Engineer: The target, a peptidase A2 domain-containing protein from the Parcubacteria group, has a helical tyrosine at the site this nanobody covers.
Target: MKFQYWTASGVLDTRGKMVKRPMLEVEFVDKDGIKTNAVGLIDSGADTTMLNIQYADSLGIKLDEKNTRNILGVGNGTVRVYVSRFRFKIKRMEGGEIEVPAWYVDSNNVDILLGQEVFFELFKIKFEKDHGVFELSQVKK
Starting nanobody: QVQLVESGGGLVQAEGSLRLSCLVSGDLLSKSMVGWYRQAPGKQREFVARIMKSGYTDYADSVRGRFTISKDNSKKTLYLQMGSLQPEDTAVYYCRLEKRGSYWGQGTQVTVSS

Predicted starting complex, target first:
Amino acid sequence: MKFQYWTASGVLDTRGKMVKRPMLEVEFVDKDGIKTNAVGLIDSGADTTMLNIQYADSLGIKLDEKNTRNILGVGNGTVRVYVSRFRFKIKRMEGGEIEVPAWYVDSNNVDILLGQEVFFELFKIKFEKDHGVFELSQVKK
Amino acid sequence: QVQLVESGGGLVQAEGSLRLSCLVSGDLLSKSMVGWYRQAPGKQREFVARIMKSGYTDYADSVRGRFTISKDNSKKTLYLQMGSLQPEDTAVYYCRLEKRGSYWGQGTQVTVSS
């Protein structure tokens, strides 16, 4: 199934063109049973799906202080993440709920990143930025 | 104590605009995920819009492009600018703050006449 690249409002590349990103609409149910949605960046450079830590409260996920890791950030620094899971549906795509391992991080630079572990194994992903689209196809056995 | 007080609701004609406000006590607005929800008569409460601590926003499909969520931390106020209002937007609108639990305001009525 094909999806449109999203324009990053107010962001220009070095040529003065609006930046476009491969954003995937996802749907999930919060702790109160209310269906909600967000967008995740398809990020082949992320080893694991990452969410802003603020999503944990709305999802009703109890983050365990004993289940954390320090991961390498940009440069020589590290950042602490909480290890858990993220369960969602891909909007406009047929199929059930997907559950992936996820890192929850307290960072203003992270909203939702869809990373390599599990998610990239479920789909063939084709990026056609010259046509402003990307395609997800389920991996067949 | 956490208090959330909505205001700015009322009666408006279709295609009209309203701006809802939610005053948040203390300094919680700057530290929390906050959003707007609505409930029409006989319906379940539904998500409208969310703004993260970082400023990232998300919208329900039914309001995307017509509504804008924003906040002003110095005024401790969450906003919902509603444009191109339709009768289907008629509901009680609630602000919600999420931090180690959920806090709800009392709601403000929005009525859109045709």
């Amino acid at each position: 199934m094909k999806f449109q690249y999203w324009t990053a409002s107010g962001v220009l590349d070095t040529r003065g063109k609006m930046v476009k990103r491969p954003m995937l609409e996802v749907e999930f149910v919060d702790k109160d049973g209310i269906k909600t949605n967000a967008v995740g960046l398809i990020d082949s450079g992320a080893d694991t799906t990452m969410l802003n830590i603020q999503y944990a409260d709305s999802l009703g996920i109890k983050l365990d202080e004993k289940n954390t890791r320090n991961i390498l950030g940009v440069g020589n620094g590290t950042v602490r993440v909480y290890v858990s899971r993220f369960r969602f549906k891909i909007k406009r795509m047929e199929g059930g709920e997907i559950e992936v391992p996820a890192w929850y991080v307290d960072s203003n630079n992270v909203d939702i990143l869809l990373g390599q572990e599990v998610f990239f194994e479920l789909f063939k992903i084709k990026f056609e930025k010259d046509h402003g689209v990307f395609e997800l196809s389920q991996v067949k056995k | 104590q956490v208090q959330l007080v909505e205001s700015g609701g009322g009666l408006v004609q279709a295609e009209g605009s309203l701006r809802l406000s939610c005053l948040v006590s203390g300094d919680l607005l700057s530290k929390s995920m906050v959003g707007w929800y609505r409930q029409a008569p006989g319906k379940q409460r539904e998500f409208v819009a969310r703004i993260m601590k970082s400023g990232y926003t998300d919208y329900a499909d039914s309001v995307r492009g017509r509504f804008t969520i924003s906040k002003d931390n110095s005024k401790k106020t969450l906003y919902l600018q509603m444009g191109s209002l339709q009768p289907e937007d008629t509901a009680v609108y609630y602000c919600r703050l999420e931090k180690r639990g959920s806090y709800w305001g009392q709601g403000t009525q929005v009525t859109v006449s045709s």
What surrounds that tyrosine?

Analyst: Target Tyr55 shares its helix with Gln54, Asp57 and Ser58, near a strand carrying Ile34, Thr36 and Asn37 and several charged loops. All structures and binding effects here are computed, with none measured. Numbering runs sequentially along each chain, without an antibody scheme.

Engineer: The first trial is R100G, in the binder's CDR3. How does it fare?

Analyst: It comes out ahead in the prediction and becomes the incumbent. Arg100 hydrogen-bonds to target Asp57 through its backbone, and glycine keeps that bond. The long side chain seems dispensable, though the contacts don't explain the gain.

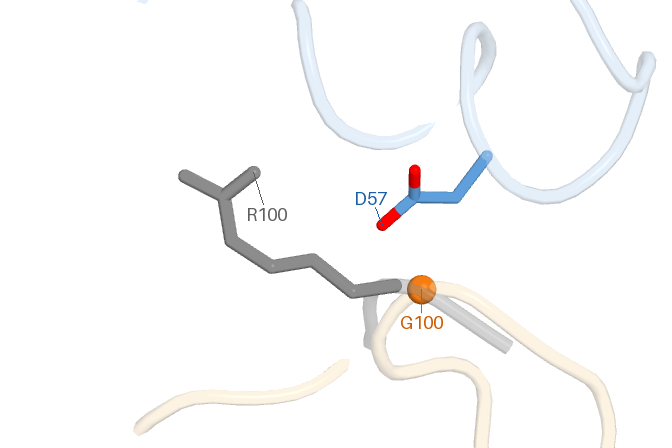
R100G beside target Asp57, with the old side chain gray, the new one orange and target residues blue. Only one of the repeated predictions is pictured each time, with dashes for its possible hydrogen bonds; only those that persist from model to model count as bonds in the text.

Engineer: What about S102E, also in CDR3?

Analyst: That falls far behind in the prediction. Ser102 hydrogen-bonds to target Lys31 and Asp32, whereas the glutamate variant cannot be placed reliably. A longer, negative side chain might suit the lysine but probably crowds and repels the aspartate.

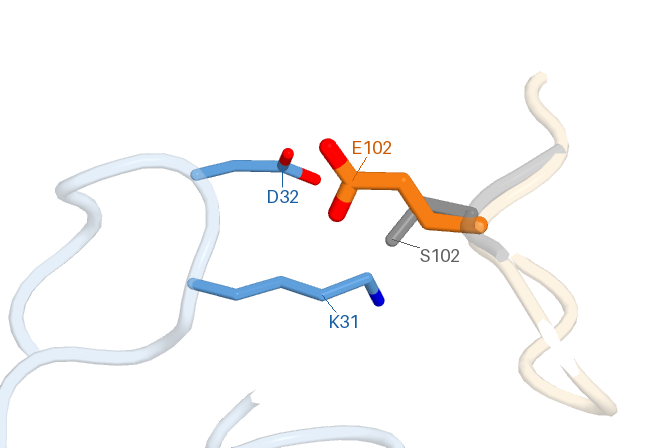
S102E laid onto the earlier design's pose, with target Lys31 and Asp32.

Engineer: And M33T/G101N, in CDR1 and CDR3?

Analyst: The prediction puts the pair far behind, with no trustworthy pose. Binder Met33 lies against target Gln54, Tyr55 and Ser58, while Gly101 only grazes target Lys31. A short threonine may leave the helix uncovered, but either edit could be responsible.

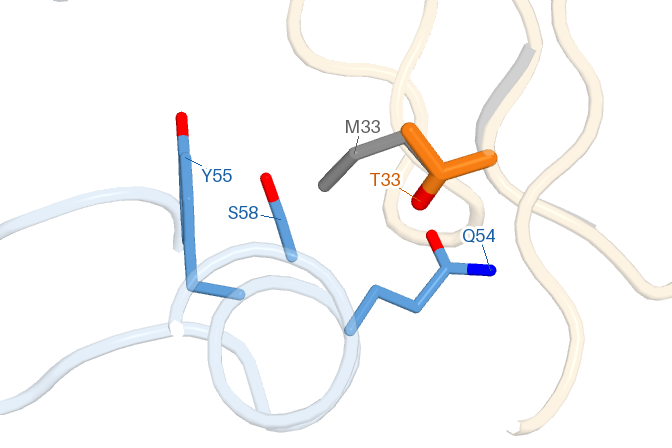
M33T laid onto the earlier design's pose, with target Gln54, Tyr55 and Ser58.

Engineer: How does Y56S do in CDR2?

Analyst: It comes out ahead in the prediction and is carried forward. Binder Tyr56 rests against target Asp111, and serine hydrogen-bonds to it instead. A small hydroxyl plausibly suits that carboxylate better than a bulky ring does, even though binder Glu98 loses a salt bridge to target Lys31.

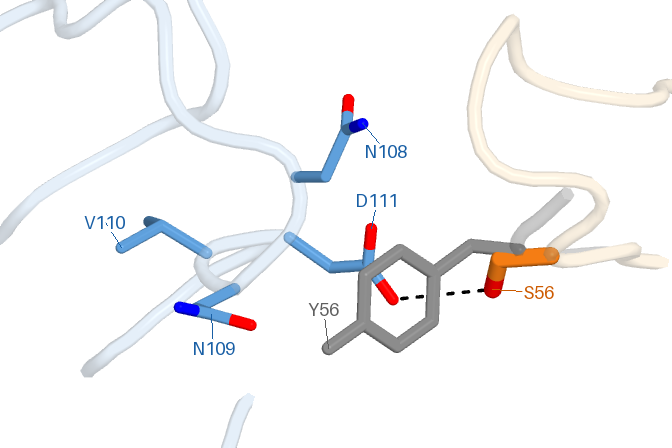
Y56S with target Asn108, Asn109, Val110 and Asp111.

Engineer: What happens with S32Y/G101E, in CDR1 and CDR3?

Analyst: Together they move ahead in the prediction, giving a new incumbent. Binder position 32 only brushes target Gln54 before and after, and position 101 trades a glancing contact with target Asp57 for one with target Lys31. Elsewhere, binder Asp58 gains a hydrogen bond to target Tyr55, while binder Glu98 and the Gly100 backbone engage target Lys31. The benefit may be indirect, and neither edit can be credited alone.

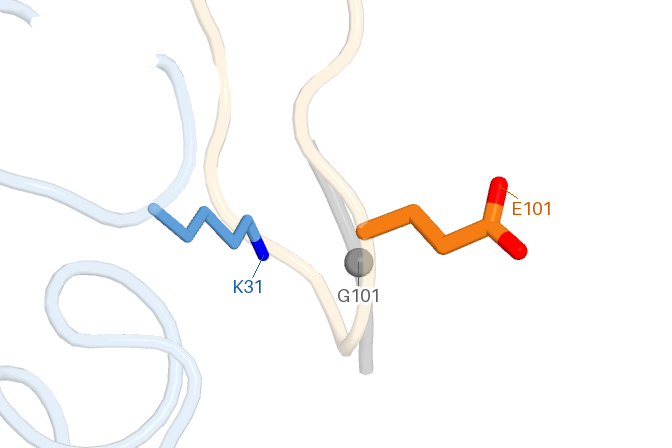
G101E beside target Lys31.

Engineer: What does K53R do in CDR2?

Analyst: It comes out level in the prediction, so Lys53 stays. Both residues hydrogen-bond to target Gln54 through the backbone. Arginine adds a salt bridge to target Asp106, but that brings no clear predicted advantage.

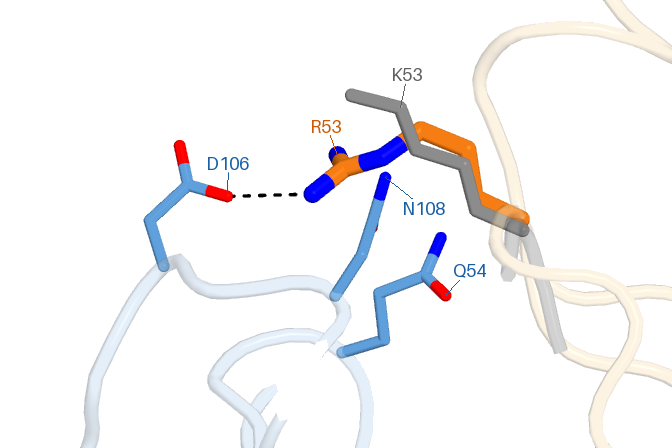
K53R with target Gln54, Asp106 and Asn108.

Engineer: And M52W/G100K, in CDR2 and CDR3?

Analyst: This variant lands far behind in the prediction. Binder Met52 sits against target Asn52 and Tyr55. Tryptophan touches Gln54 and Tyr55 instead, and binder Met33 loses its hold on both, suggesting that the large ring displaces its neighbour. Lys100 also gives up the backbone bond to target Asp57, so the blame may be shared.

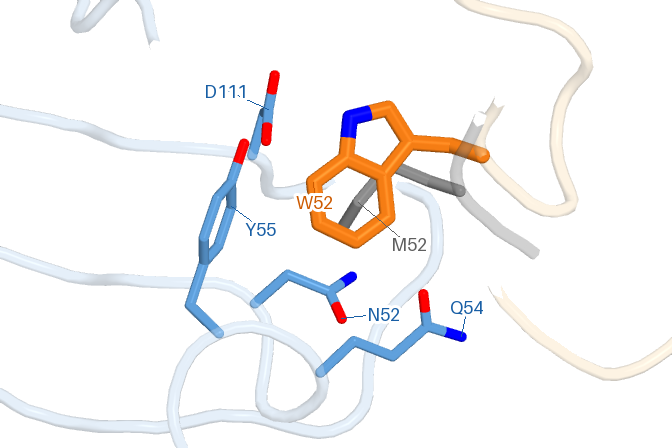
M52W with target Asn52, Gln54, Tyr55 and Asp111.

Engineer: How about S56G/E98D, in CDR2 and CDR3?

Analyst: The prediction shows little change, and the incumbent stands. Glycine drops the hydrogen bond to target Asp111. The shorter Asp98 still touches target Ser58 but loses the salt bridge to target Lys31, while binder Met52 regains contact with target Gln54. Neither lost bond looks essential, so the earlier gain from serine may owe something to simply removing the ring.

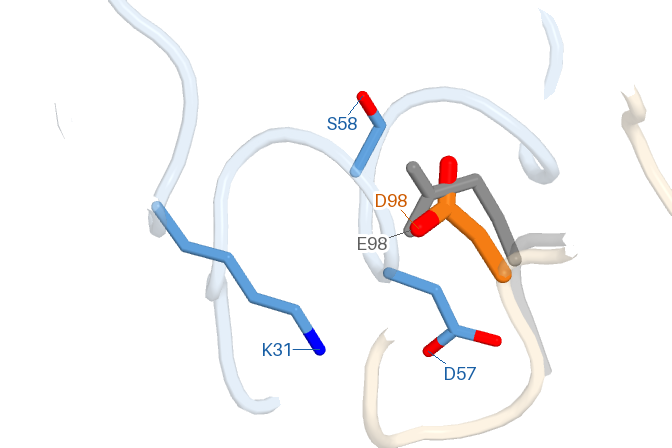
E98D with target Lys31, Asp57 and Ser58.

Engineer: Where does K99R, in CDR3, end up?

Analyst: About even with the incumbent in the prediction, and it is not kept. Lysine and arginine both just skim target Asp57, so the swap preserves the charge without adding a bond.

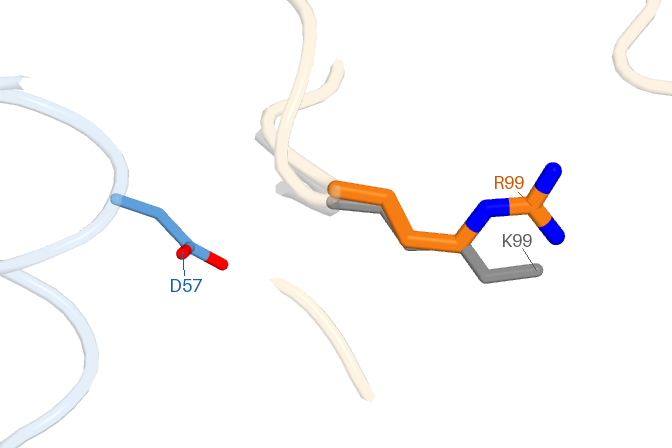
K99R beside target Asp57.

Engineer: What of M52L/K99T, in CDR2 and CDR3?

Analyst: The pair comes out ahead in the prediction and becomes the incumbent. Leucine keeps methionine's contacts with target Asn52 and Tyr55, and Thr99 stays marginal to target Asp57. Binder Glu98 and Ser102 gain hydrogen bonds to target Ser58 and Lys31 respectively, while Gly100 loses its backbone bonds. Leucine may fill the same space with less flexibility, but the two effects cannot be separated.

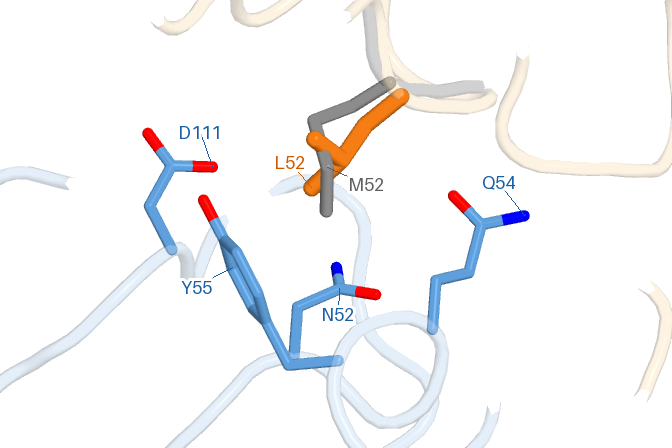
M52L with target Asn52, Gln54, Tyr55 and Asp111.

Engineer: And M33A/D58T, in CDR1 and CDR2?

Analyst: That one comes out behind in the prediction. Alanine still touches target Gln54 but lacks methionine's reach to Tyr55. Threonine keeps contact with target Ala38 and adds Asn37, yet gives up aspartate's hydrogen bond to Tyr55. Binder Arg50 also loses its bond to target Thr36. Both edits withdraw from the tyrosine, a plausible cause, though their shares are unknown.

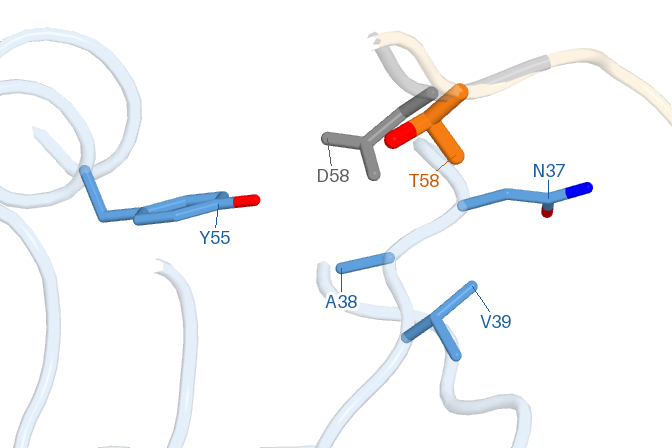
D58T with target Asn37, Ala38, Val39 and Tyr55.

Engineer: How does T99I fare in CDR3?

Analyst: It drops behind in the prediction. Isoleucine, like threonine, has only a faint contact with target Asp57, so that doesn't explain it. Binder Glu98 shifts its hydrogen bond to the backbone of target Ser58, and Ser102 loses its bond to target Lys31. A hydrophobic residue may unsettle the loop where the polar lysine, arginine and threonine are tolerated.

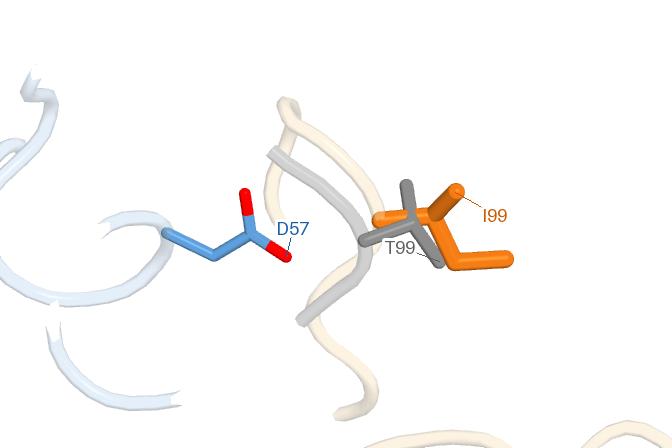
T99I beside target Asp57.

Engineer: What about K53H, in CDR2?

Analyst: Histidine comes out far behind in the prediction. In this incumbent, binder Lys53 forms a salt bridge with target Asp106. Histidine keeps the backbone bond to target Gln54 and leans against that residue, but the bridge is gone. Since arginine is tolerated, the position seems to need a long, positive side chain.

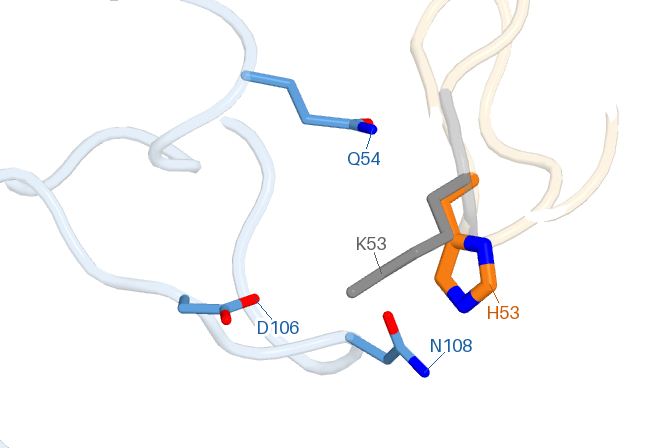
K53H with target Gln54, Asp106 and Asn108.

Engineer: And L52Y, in CDR2?

Analyst: The prediction leaves it far behind. Leucine fits against target Asn52 and Tyr55, whereas the tyrosine variant has no dependable placement. An aromatic ring may be too bulky here, which would also fit the tryptophan result.

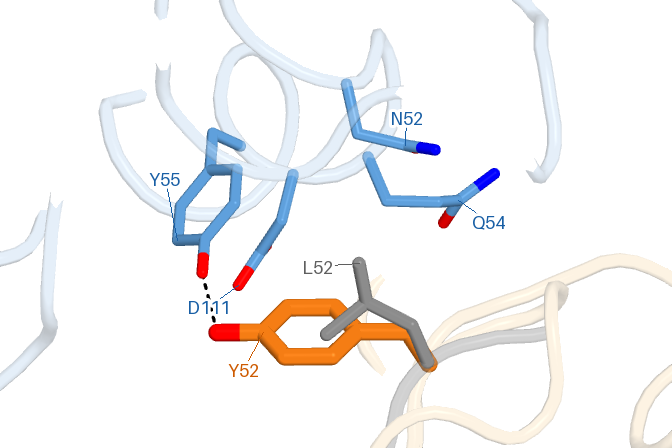
L52Y with target Asn52, Gln54, Tyr55 and Asp111.

Engineer: How does L52Q do at the same position?

Analyst: Glutamine finishes far behind in the prediction. It replaces leucine's packing with hydrogen bonds to target Tyr55 and Asp111. Binder Asp58 ends up near the like-charged Asp111, and binder Glu98 loses its salt bridge to target Lys31. The new bonds apparently don't repay the loss of a nonpolar contact.

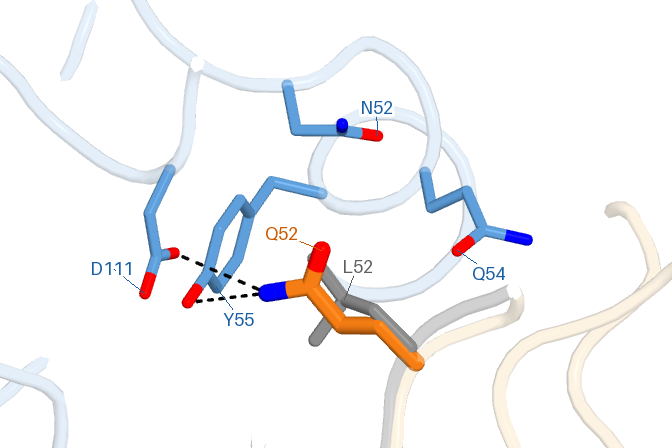
L52Q with target Asn52, Gln54, Tyr55 and Asp111.

Engineer: Which design is best overall?

Analyst: The one carrying S32Y/M52L/Y56S/K99T/R100G/G101E. It comes out far ahead of the start in the prediction, with a confidently modelled interface.
Final nanobody: QVQLVESGGGLVQAEGSLRLSCLVSGDLLSKYMVGWYRQAPGKQREFVARILKSGSTDYADSVRGRFTISKDNSKKTLYLQMGSLQPEDTAVYYCRLETGESYWGQGTQVTVSS

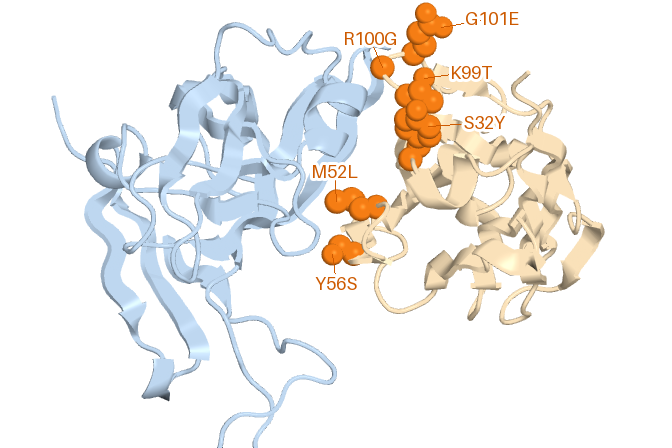
The final complex, with the target pale blue, the binder pale orange and side chains that differ from the start as orange spheres.

Engineer: So what does this target want from a binder?

Analyst: The predictions favor medium-sized nonpolar side chains around target Tyr55, as binder Leu52 and Met33 provide, with binder Asp58 bonding to the tyrosine. The support is firmest at position 52, since 33 and 58 change only in paired edits. They also favor lysine or arginine at binder position 53, facing target Asp106, and a small residue at 56, beside target Asp111. In CDR3 they favor a polar residue at 99, glycine at 100, and serine at 102 by target Lys31 and Asp32.

Other modelled contacts go untested by edits. Binder Tyr37, Arg45 and Trp104 surround target Ile34, while binder Phe47 and Arg50 hold target Thr36 and Asn37. Binder Asp61 pairs with target Lys91, Arg64 with target Glu25, and Arg96 with target Asp30 and Asp32.

The predictions argue against aromatics or glutamine at binder position 52, histidine at 53, isoleucine at 99 and glutamate at 102, and against edits that uncover the target's tyrosine.